# Side-chain choices in an antibody against a COX assembly protein

Target, a COX assembly mitochondrial protein from Protostomia: MTESANTSKYADTTKGPLGLGDPNDTSLRKVELNVKIPQKMRDKARTEKCVELVKAFEECVRNNKFLFFMNCRAENKLMQECQGKWWNDEEFRKECTKEYLEERAEYRRTGITVIPNKLHR

Starting antibody Fv: VH: QVQLVQSGAEVKKPGASVKVSCKASGYDFDLSAIHWVRQAPGQGLEWMGRIINMFDYTKYAPRLQDRVTMTRDTSTSTVYMELSSLRSEDTAVYYCARQSLNEDDNEMVWGQGTTVTVSS VL: DVVMTQSPLSLPVTLGQPASISCKSSQSLLHKDGNSYLNWFQQRPGQSPRRLIYKGSNRDSGVPDRFSGSGSGTDFTLKISRVEAEDVGVYYCMQMYSPMATFGQGTRLEIK

Predicted starting complex, target first:
């Protein structure tokens, strides 16, 4: 694709072959723990775990237009309760962390960011 | 804690377009509606439209709907407002404001404003 | 369009005295859930607007209790029980009930 970063030091093995980091490193930085993995968790809960409740809220929003804040409270509440359940699920967090690390390793090997279609919206 | 940071001031000629960004920091980007409101010098507030980030659903003020486009980029937590066919009357400070979809979150947060000046 | 009409448009007030601002809507803002969907905003000189009141009478987080909202349907009032120097600015009502939101013209509050 395109060059993804200025590599400043090719001999630094902790930065990997493209200077983007070691693909085999499994450690996590603060921003990854506090921002990136939580974002992945929210996205997966919405698109994979709570799909029908999200669809129900979306359909309610579509049918109620500008009054949806008032008329779709039940659908919104059910959707948010489901998302909250998964937010607090330790095994789900481990799964999301594993997927994040796999995606990060691929980026560090290739310089190419993989963005699933359902996340680019 | 949610903060909204907008792009910098712009100077444009009549007939051009402007695209203002509004970057959210914090979480719950998907559980937000972002409103755009403008204020011409010495004038009151005018609602331009809103976008529901989760579904990319927009609603625009009828006076502006043929010239305004609102989009979002979830990967960067950023909403954009683009206004085309600019006129001198479009000179204003443009604000984004977040309305939470979560009933337990009663805050409404405003960006700092972006001055757009349209002059020949 | 729902037209929001504020009065007065200019409001000089003596420090420590009460202030009252009226907002009238051309259509009822009362929803079947019993709430009137009317917001009040404060804009201090040189600053972004700040929401004070939502759903007619609920204070937003961090808003002093000297601010209160009342009214239902078409007639709404914002009251400040004791005006302080920091209250100088322009106050707007806004409806979010119709297909598009609309603001009142604004009320400029000044200390005389």

The site is mostly helical. It combines hydrophobic residues (F57, V61, F66, F68, F69, M70) with charged and polar ones (R42, D43, R46, E58, R73, N76, Q80). All structures and binding outcomes here come from prediction rather than experiment.

Antibody residues carry H: or L: for the heavy or light chain, and target residues have no prefix. Numbering is sequential along each chain. Each round modifies the parent, meaning the best design so far.

## Round 1: H:F55V

Can H:F55V be made without losing binding?

Result: No, predicted binding drops, and the parent stays. In CDR-H2, H:F55 rests against F57, E58 and V61. The valine variant cannot be placed reliably on the target, perhaps because its short side chain cannot span that patch.

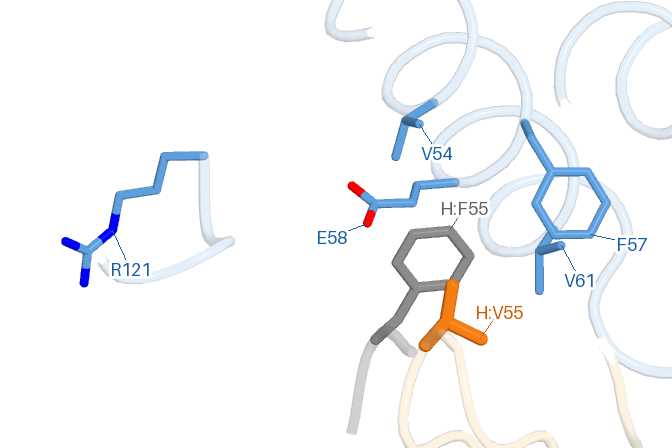
H:F55V, with the old side chain gray, the new one orange, and target residues including F57, E58 and V61 blue. Here and below, any dashes link polar atoms that lie close in one sampled model; the discussion ignores those that don't recur across predictions.

## Round 2: H:E103L

Does H:E103L weaken or strengthen binding?

Result: It greatly strengthens predicted binding and gives the new parent. The CDR-H3 glutamate lies against R73 and forms a salt bridge with it. Leucine contacts F69, R73 and N76, while its backbone hydrogen-bonds to R73 and N76. R73 also loses L:D33 as a salt-bridge partner but gains H:D104. The benefit may come from the way the whole loop settles.

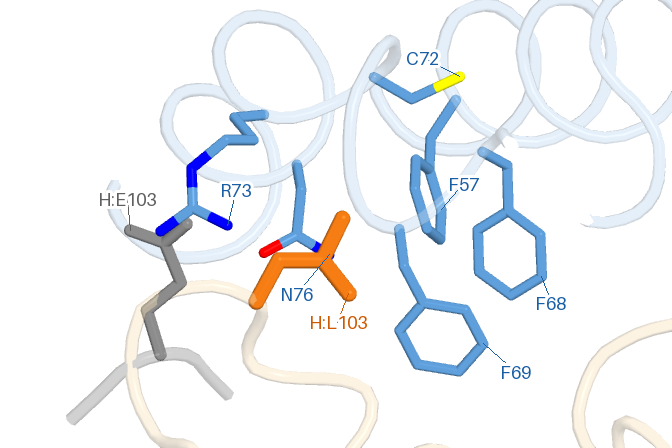
H:E103L beside target F69, R73 and N76.

## Round 3: H:N102S

Does H:N102S retain, exceed or fall short of the parent's binding?

Result: It falls far short in the prediction and is set aside. H:N102 sits against Q80, which the shorter serine only grazes. Next door, H:L103 picks up K77 but loses F69 and its backbone hydrogen bonds, suggesting that asparagine helps position the loop.

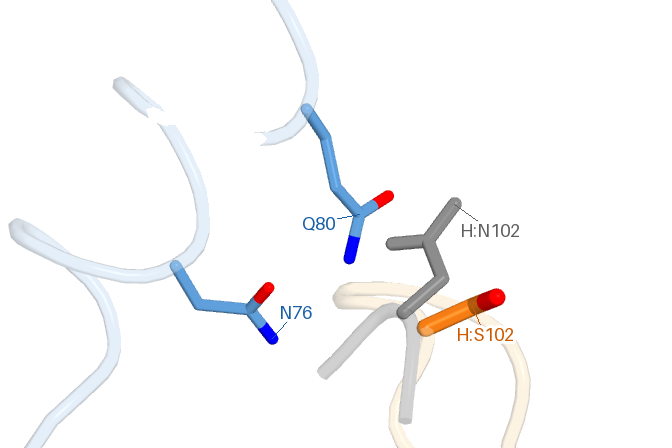
H:N102S near target N76 and Q80.

## Round 4: H:N102L

Is binding better after H:N102L?

Result: No, it is predicted to be much worse, so asparagine stays against Q80. Leucine yields no trustworthy model of the complex. It is similar in size but lacks the amide, so shape and polarity probably both matter here.

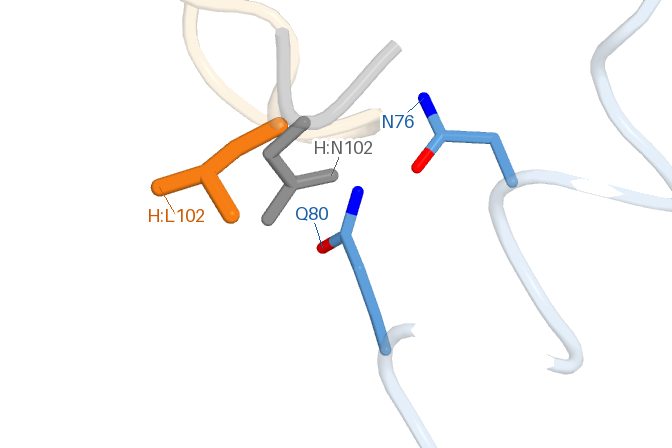
H:N102L with target N76 and Q80.

## Round 5: H:Q99S

Can H:Q99S go in without costing binding?

Result: No, binding is expected to drop, and the parent stands. H:Q99 in CDR-H3 reaches F69, whereas serine makes no consistent contact. H:L101 also lets go of F69, and L:Y97 of L67. Poorer coverage of the F69 ring is a plausible cause.

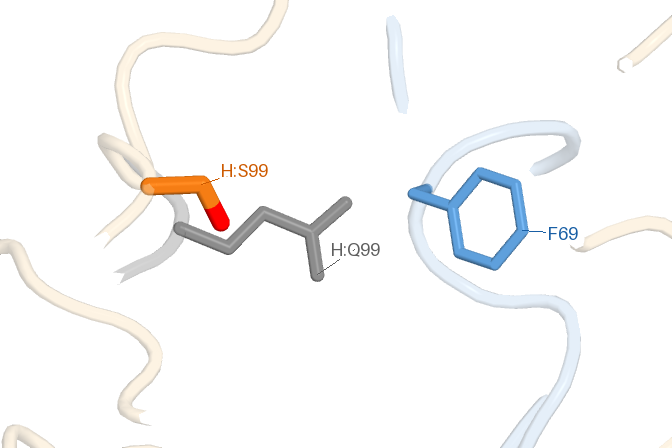
H:Q99S near target F69.

## Round 6: H:Y27S + H:D30W + L:M96I

Does H:Y27S + H:D30W + L:M96I weaken or strengthen binding?

Result: Neither. Predicted binding is about level, and the parent is kept. H:27 remains peripheral, near R42. H:W30 replaces a salt bridge to R46 with packing and hydrogen-bonds to E58. L:I96 meets F69, where methionine only brushes M70.

The antibody also shifts, moving H:M54 from R46 and M79 to E58 and V61 and taking H:F55 off F57. Gains and losses may cancel, but the individual effects cannot be separated.

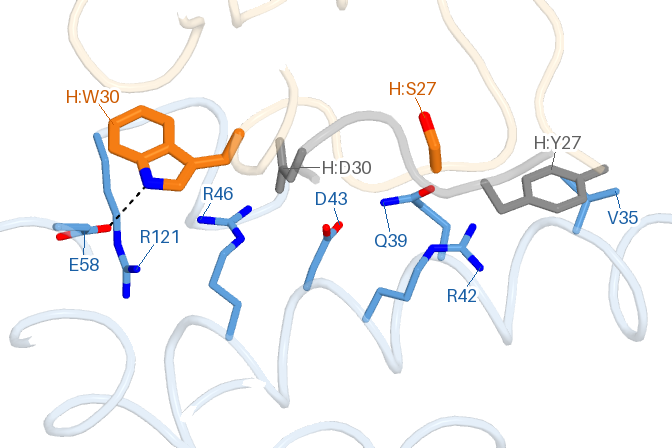
H:D30W and H:Y27S among target R42, D43, R46 and E58.

## Round 7: L:Y37L

Does L:Y37L match, exceed or fall short of the parent?

Result: It exceeds the parent in predicted binding and replaces it. The CDR-L1 tyrosine contacts M70, while leucine contacts both M70 and F69. Elsewhere, H:W47 meets F66, L:K55 meets M70, and the H:L101 backbone hydrogen-bonds to Q80.

The contacts lost in round 5 disappear here too. Leucine may compensate by covering F69 itself and, being smaller than tyrosine, allowing a closer fit.

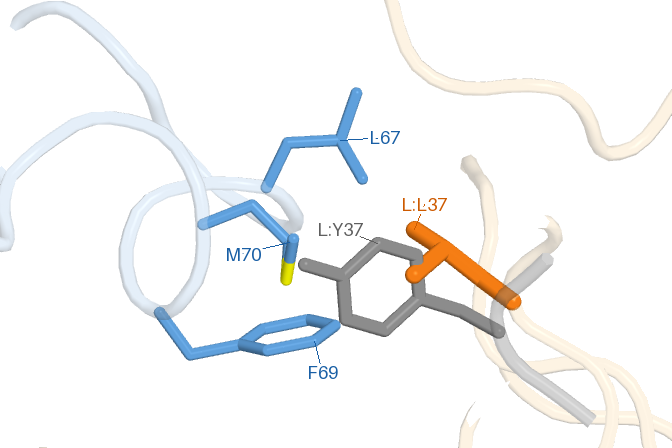
L:Y37L beside target L67, F69 and M70.

## Round 8: H:Y57D + L:P99W + L:M100I

Is binding better with H:Y57D + L:P99W + L:M100I?

Result: No, computed binding is far worse, and the set is dropped. H:Y57 hydrogen-bonds to E58 and lies along E58, V61 and R62, while L:P99 and L:M100 skim F66. The variant has no dependable placement. Aspartate could repel E58, or tryptophan could crowd F66, but no single substitution can be blamed.

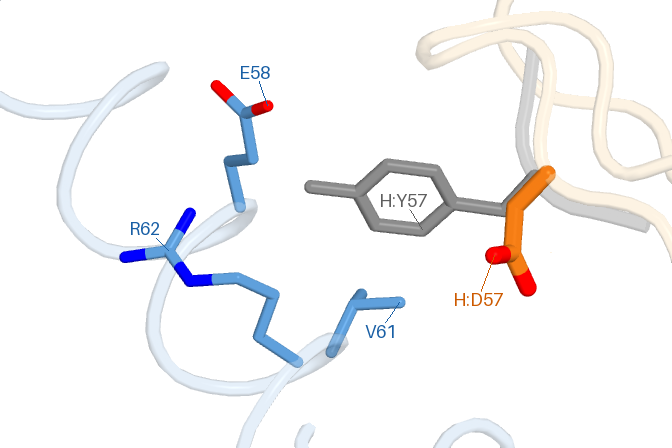
H:Y57D near target E58, V61 and R62, with the variant overlaid on the parent's pose.

## Round 9: L:D33F

Can L:D33F be introduced without sacrificing binding?

Result: Yes, predicted binding holds about steady, though the parent is unchanged. Aspartate scarcely reaches M70. Phenylalanine settles against it, as does L:N35, but the added packing brings no evident advantage.

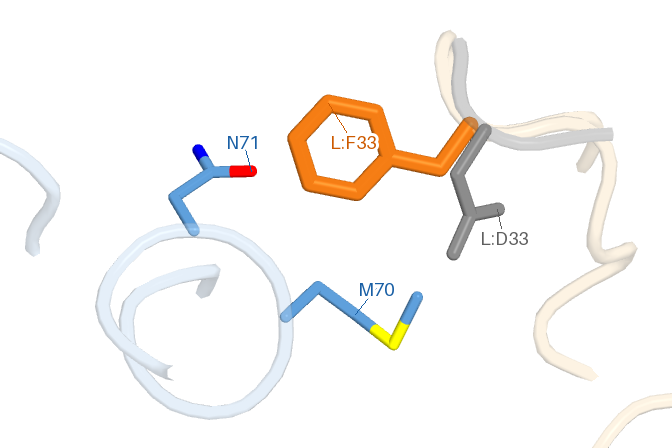
L:D33F beside target M70 and N71.

## Round 10: H:L103P

Does H:L103P strengthen binding or weaken it?

Result: It weakens predicted binding, so leucine stays. In this parent, H:L103 contacts R73 and hydrogen-bonds to it through the backbone. Proline keeps both interactions and adds N76, but H:L101 loses its backbone bond to Q80, and H:D28 its packing and salt bridge with R42. Proline's rigid ring may distort the loop.

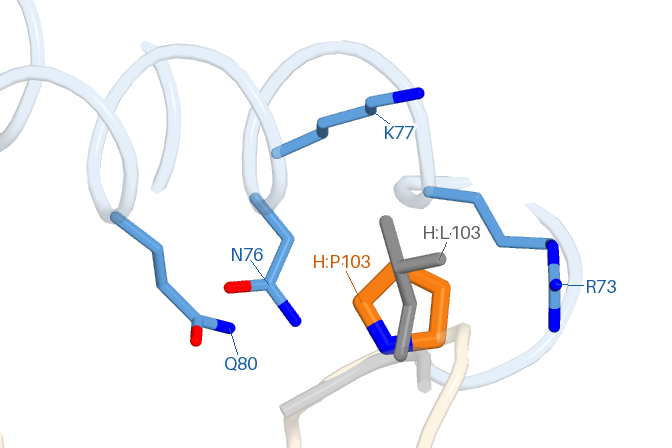
H:L103P with target R73, N76 and Q80.

## Round 11: L:Y97F

Does L:Y97F retain, exceed or fall short of the parent's binding?

Result: It roughly retains predicted binding and is not carried forward. The CDR-L3 tyrosine now only grazes F66 and L67, while phenylalanine rests on L67. The hydroxyl appears dispensable.

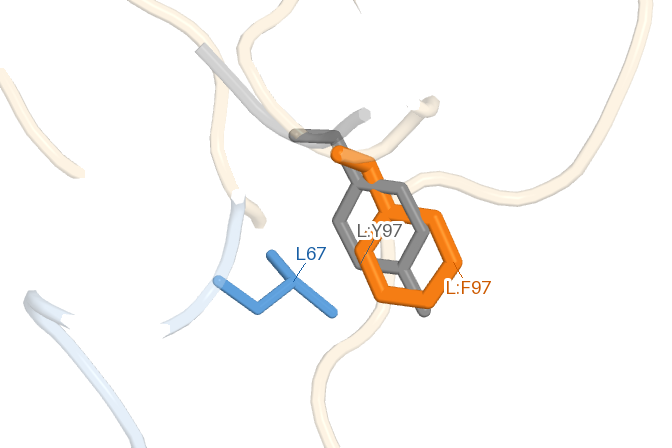
L:Y97F beside target L67.

## Round 12: H:L103E

Is binding better after H:L103E?

Result: No, it is about unchanged in the prediction, and the parent stays. Glutamate trades leucine's packing and backbone bond with R73 for a salt bridge. H:D28 loses R42, and H:Y57 loses R62.

This reverses round 2 without giving back its large gain. Leucine is not seated against F69 in this parent, so its advantage may depend on its surroundings.

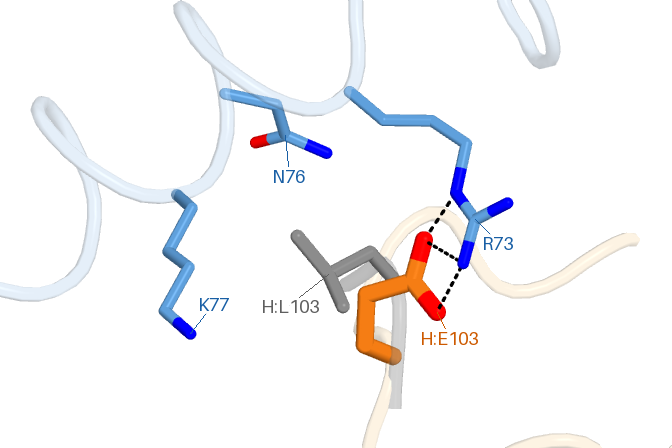
H:L103E near target R73, N76 and K77.

## Round 13: H:D30Y + H:L31E + L:Y97L

Can H:D30Y + H:L31E + L:Y97L be made without losing binding?

Result: Yes, binding is expected to improve, and this becomes the parent. H:Y30 gives up salt bridges to R46 and R121 but lies against R46 and removes a negative charge near D43. H:E31 replaces leucine's packing against Q80 with hydrogen bonds to Q80 and Q83, whose amides suit a carboxylate. L:L97, like tyrosine, only brushes F66 and L67. The CDR-H1 changes offer a plausible explanation, but credit belongs to the set.

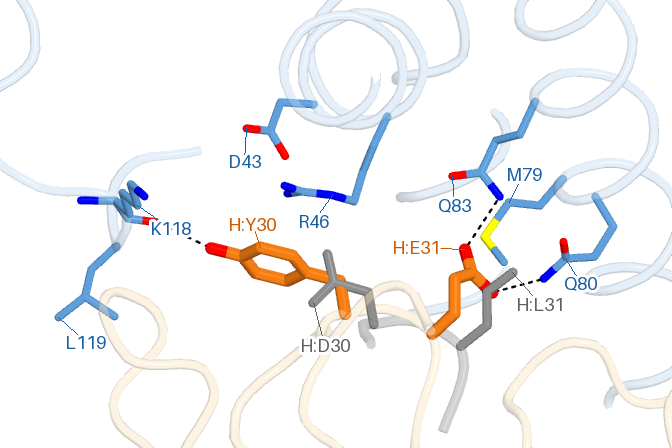
H:D30Y and H:L31E among target D43, R46, Q80 and Q83.

## Round 14: H:I52W

Does H:I52W weaken or strengthen binding?

Result: It sharply weakens predicted binding and is discarded. H:I52 in CDR-H2 sits against F68. With tryptophan, no convincing complex emerges, possibly because the bulky indole cannot fit there.

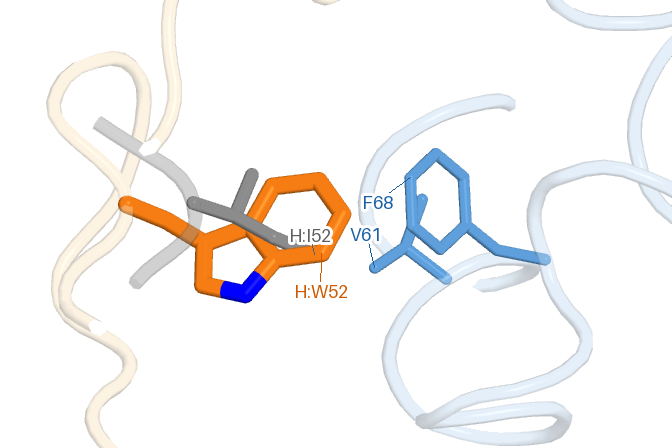
H:I52W beside target V61 and F68.

## Round 15: H:L103T

Does H:L103T match, exceed or fall short of the parent?

Result: Its modelled binding falls short, and leucine remains. H:L103 now contacts F57, F69, R73 and N76. The smaller, more polar threonine keeps all but F57 and adds a backbone bond to R73. As with proline, the H:L101 backbone bond to Q80 disappears, which may contribute to both declines.

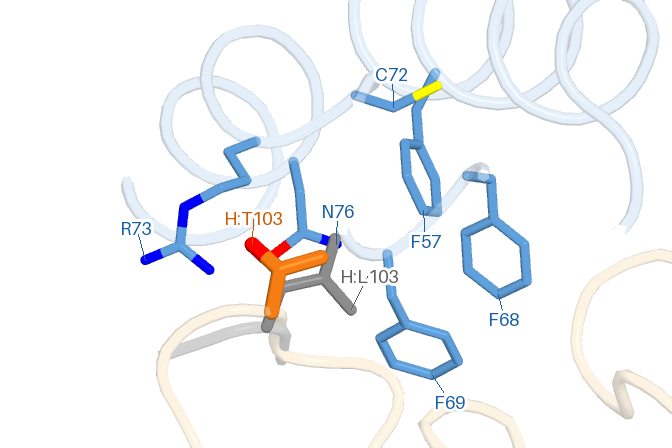
H:L103T among target F57, F69, R73 and N76.

## Round 16: H:Q99T

Is binding better with H:Q99T?

Result: No, predicted binding is about the same, and the parent is kept. Glutamine now hardly reaches F69, and threonine has no stable contact. Elsewhere, H:D28 gains a hydrogen bond to Q39. Shortening H:99 may cost less than in round 5 because other residues now cover F69.

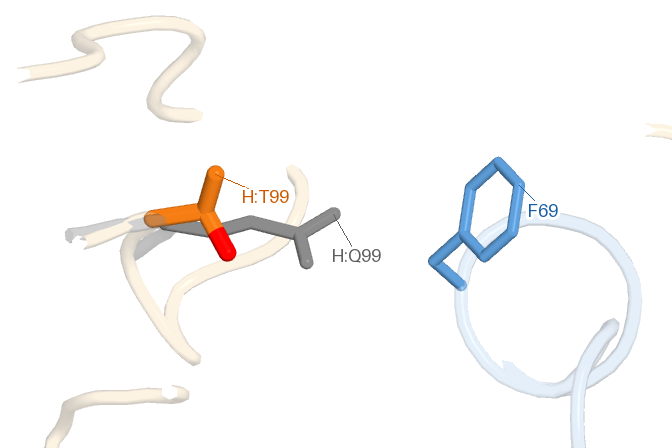
H:Q99T near target F69.

## The best-ranked design

The round 13 variant ranks highest, with predicted binding far better than the start and a confidently modelled interface. It carries H:D30Y + H:L31E + H:E103L + L:Y37L + L:Y97L.

Its sequence: VH: QVQLVQSGAEVKKPGASVKVSCKASGYDFYESAIHWVRQAPGQGLEWMGRIINMFDYTKYAPRLQDRVTMTRDTSTSTVYMELSSLRSEDTAVYYCARQSLNLDDNEMVWGQGTTVTVSS VL: DVVMTQSPLSLPVTLGQPASISCKSSQSLLHKDGNSLLNWFQQRPGQSPRRLIYKGSNRDSGVPDRFSGSGSGTDFTLKISRVEAEDVGVYYCMQMLSPMATFGQGTRLEIK

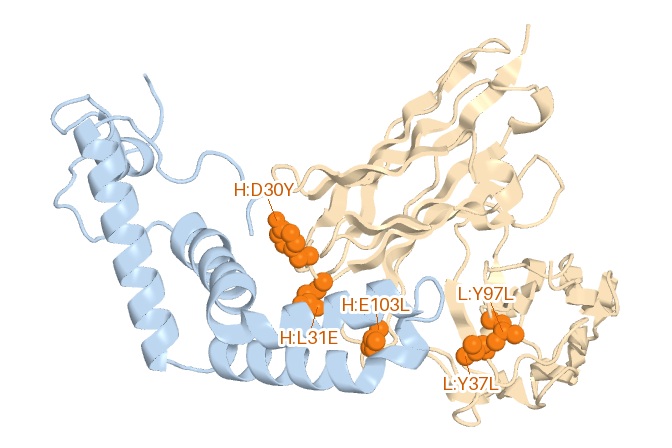
The final complex, with the target pale blue, the antibody pale orange, and side chains that differ from the start as orange spheres.

## What this target wants from a binder

The predictions favor well-fitted hydrophobic side chains at the center. Aromatic H:F55 and H:Y57 cover the helix around E58, while H:I52 and H:L101 meet F68, and H:M54 meets R46 and M79. L:L37 covers M70, and L:M96 reaches F66 and F69.

In CDR-H3, they favor asparagine at H:102 and a backbone able to hydrogen-bond to N76 and Q80. Leucine is the most dependable choice tried at H:103, although glutamate matches it in one parent. At the polar edge, H:Y30 against R46 and H:E31 facing Q80 and Q83 are favored as part of a set with L:L97. L:33 and L:97 tolerate the changes tried.

The predictions argue against a small residue at H:55, a bulky one at H:52, serine or leucine at H:102, proline or threonine at H:103, and the combination H:Y57D + L:P99W + L:M100I. They also caution against shortening H:99 while it helps cover F69.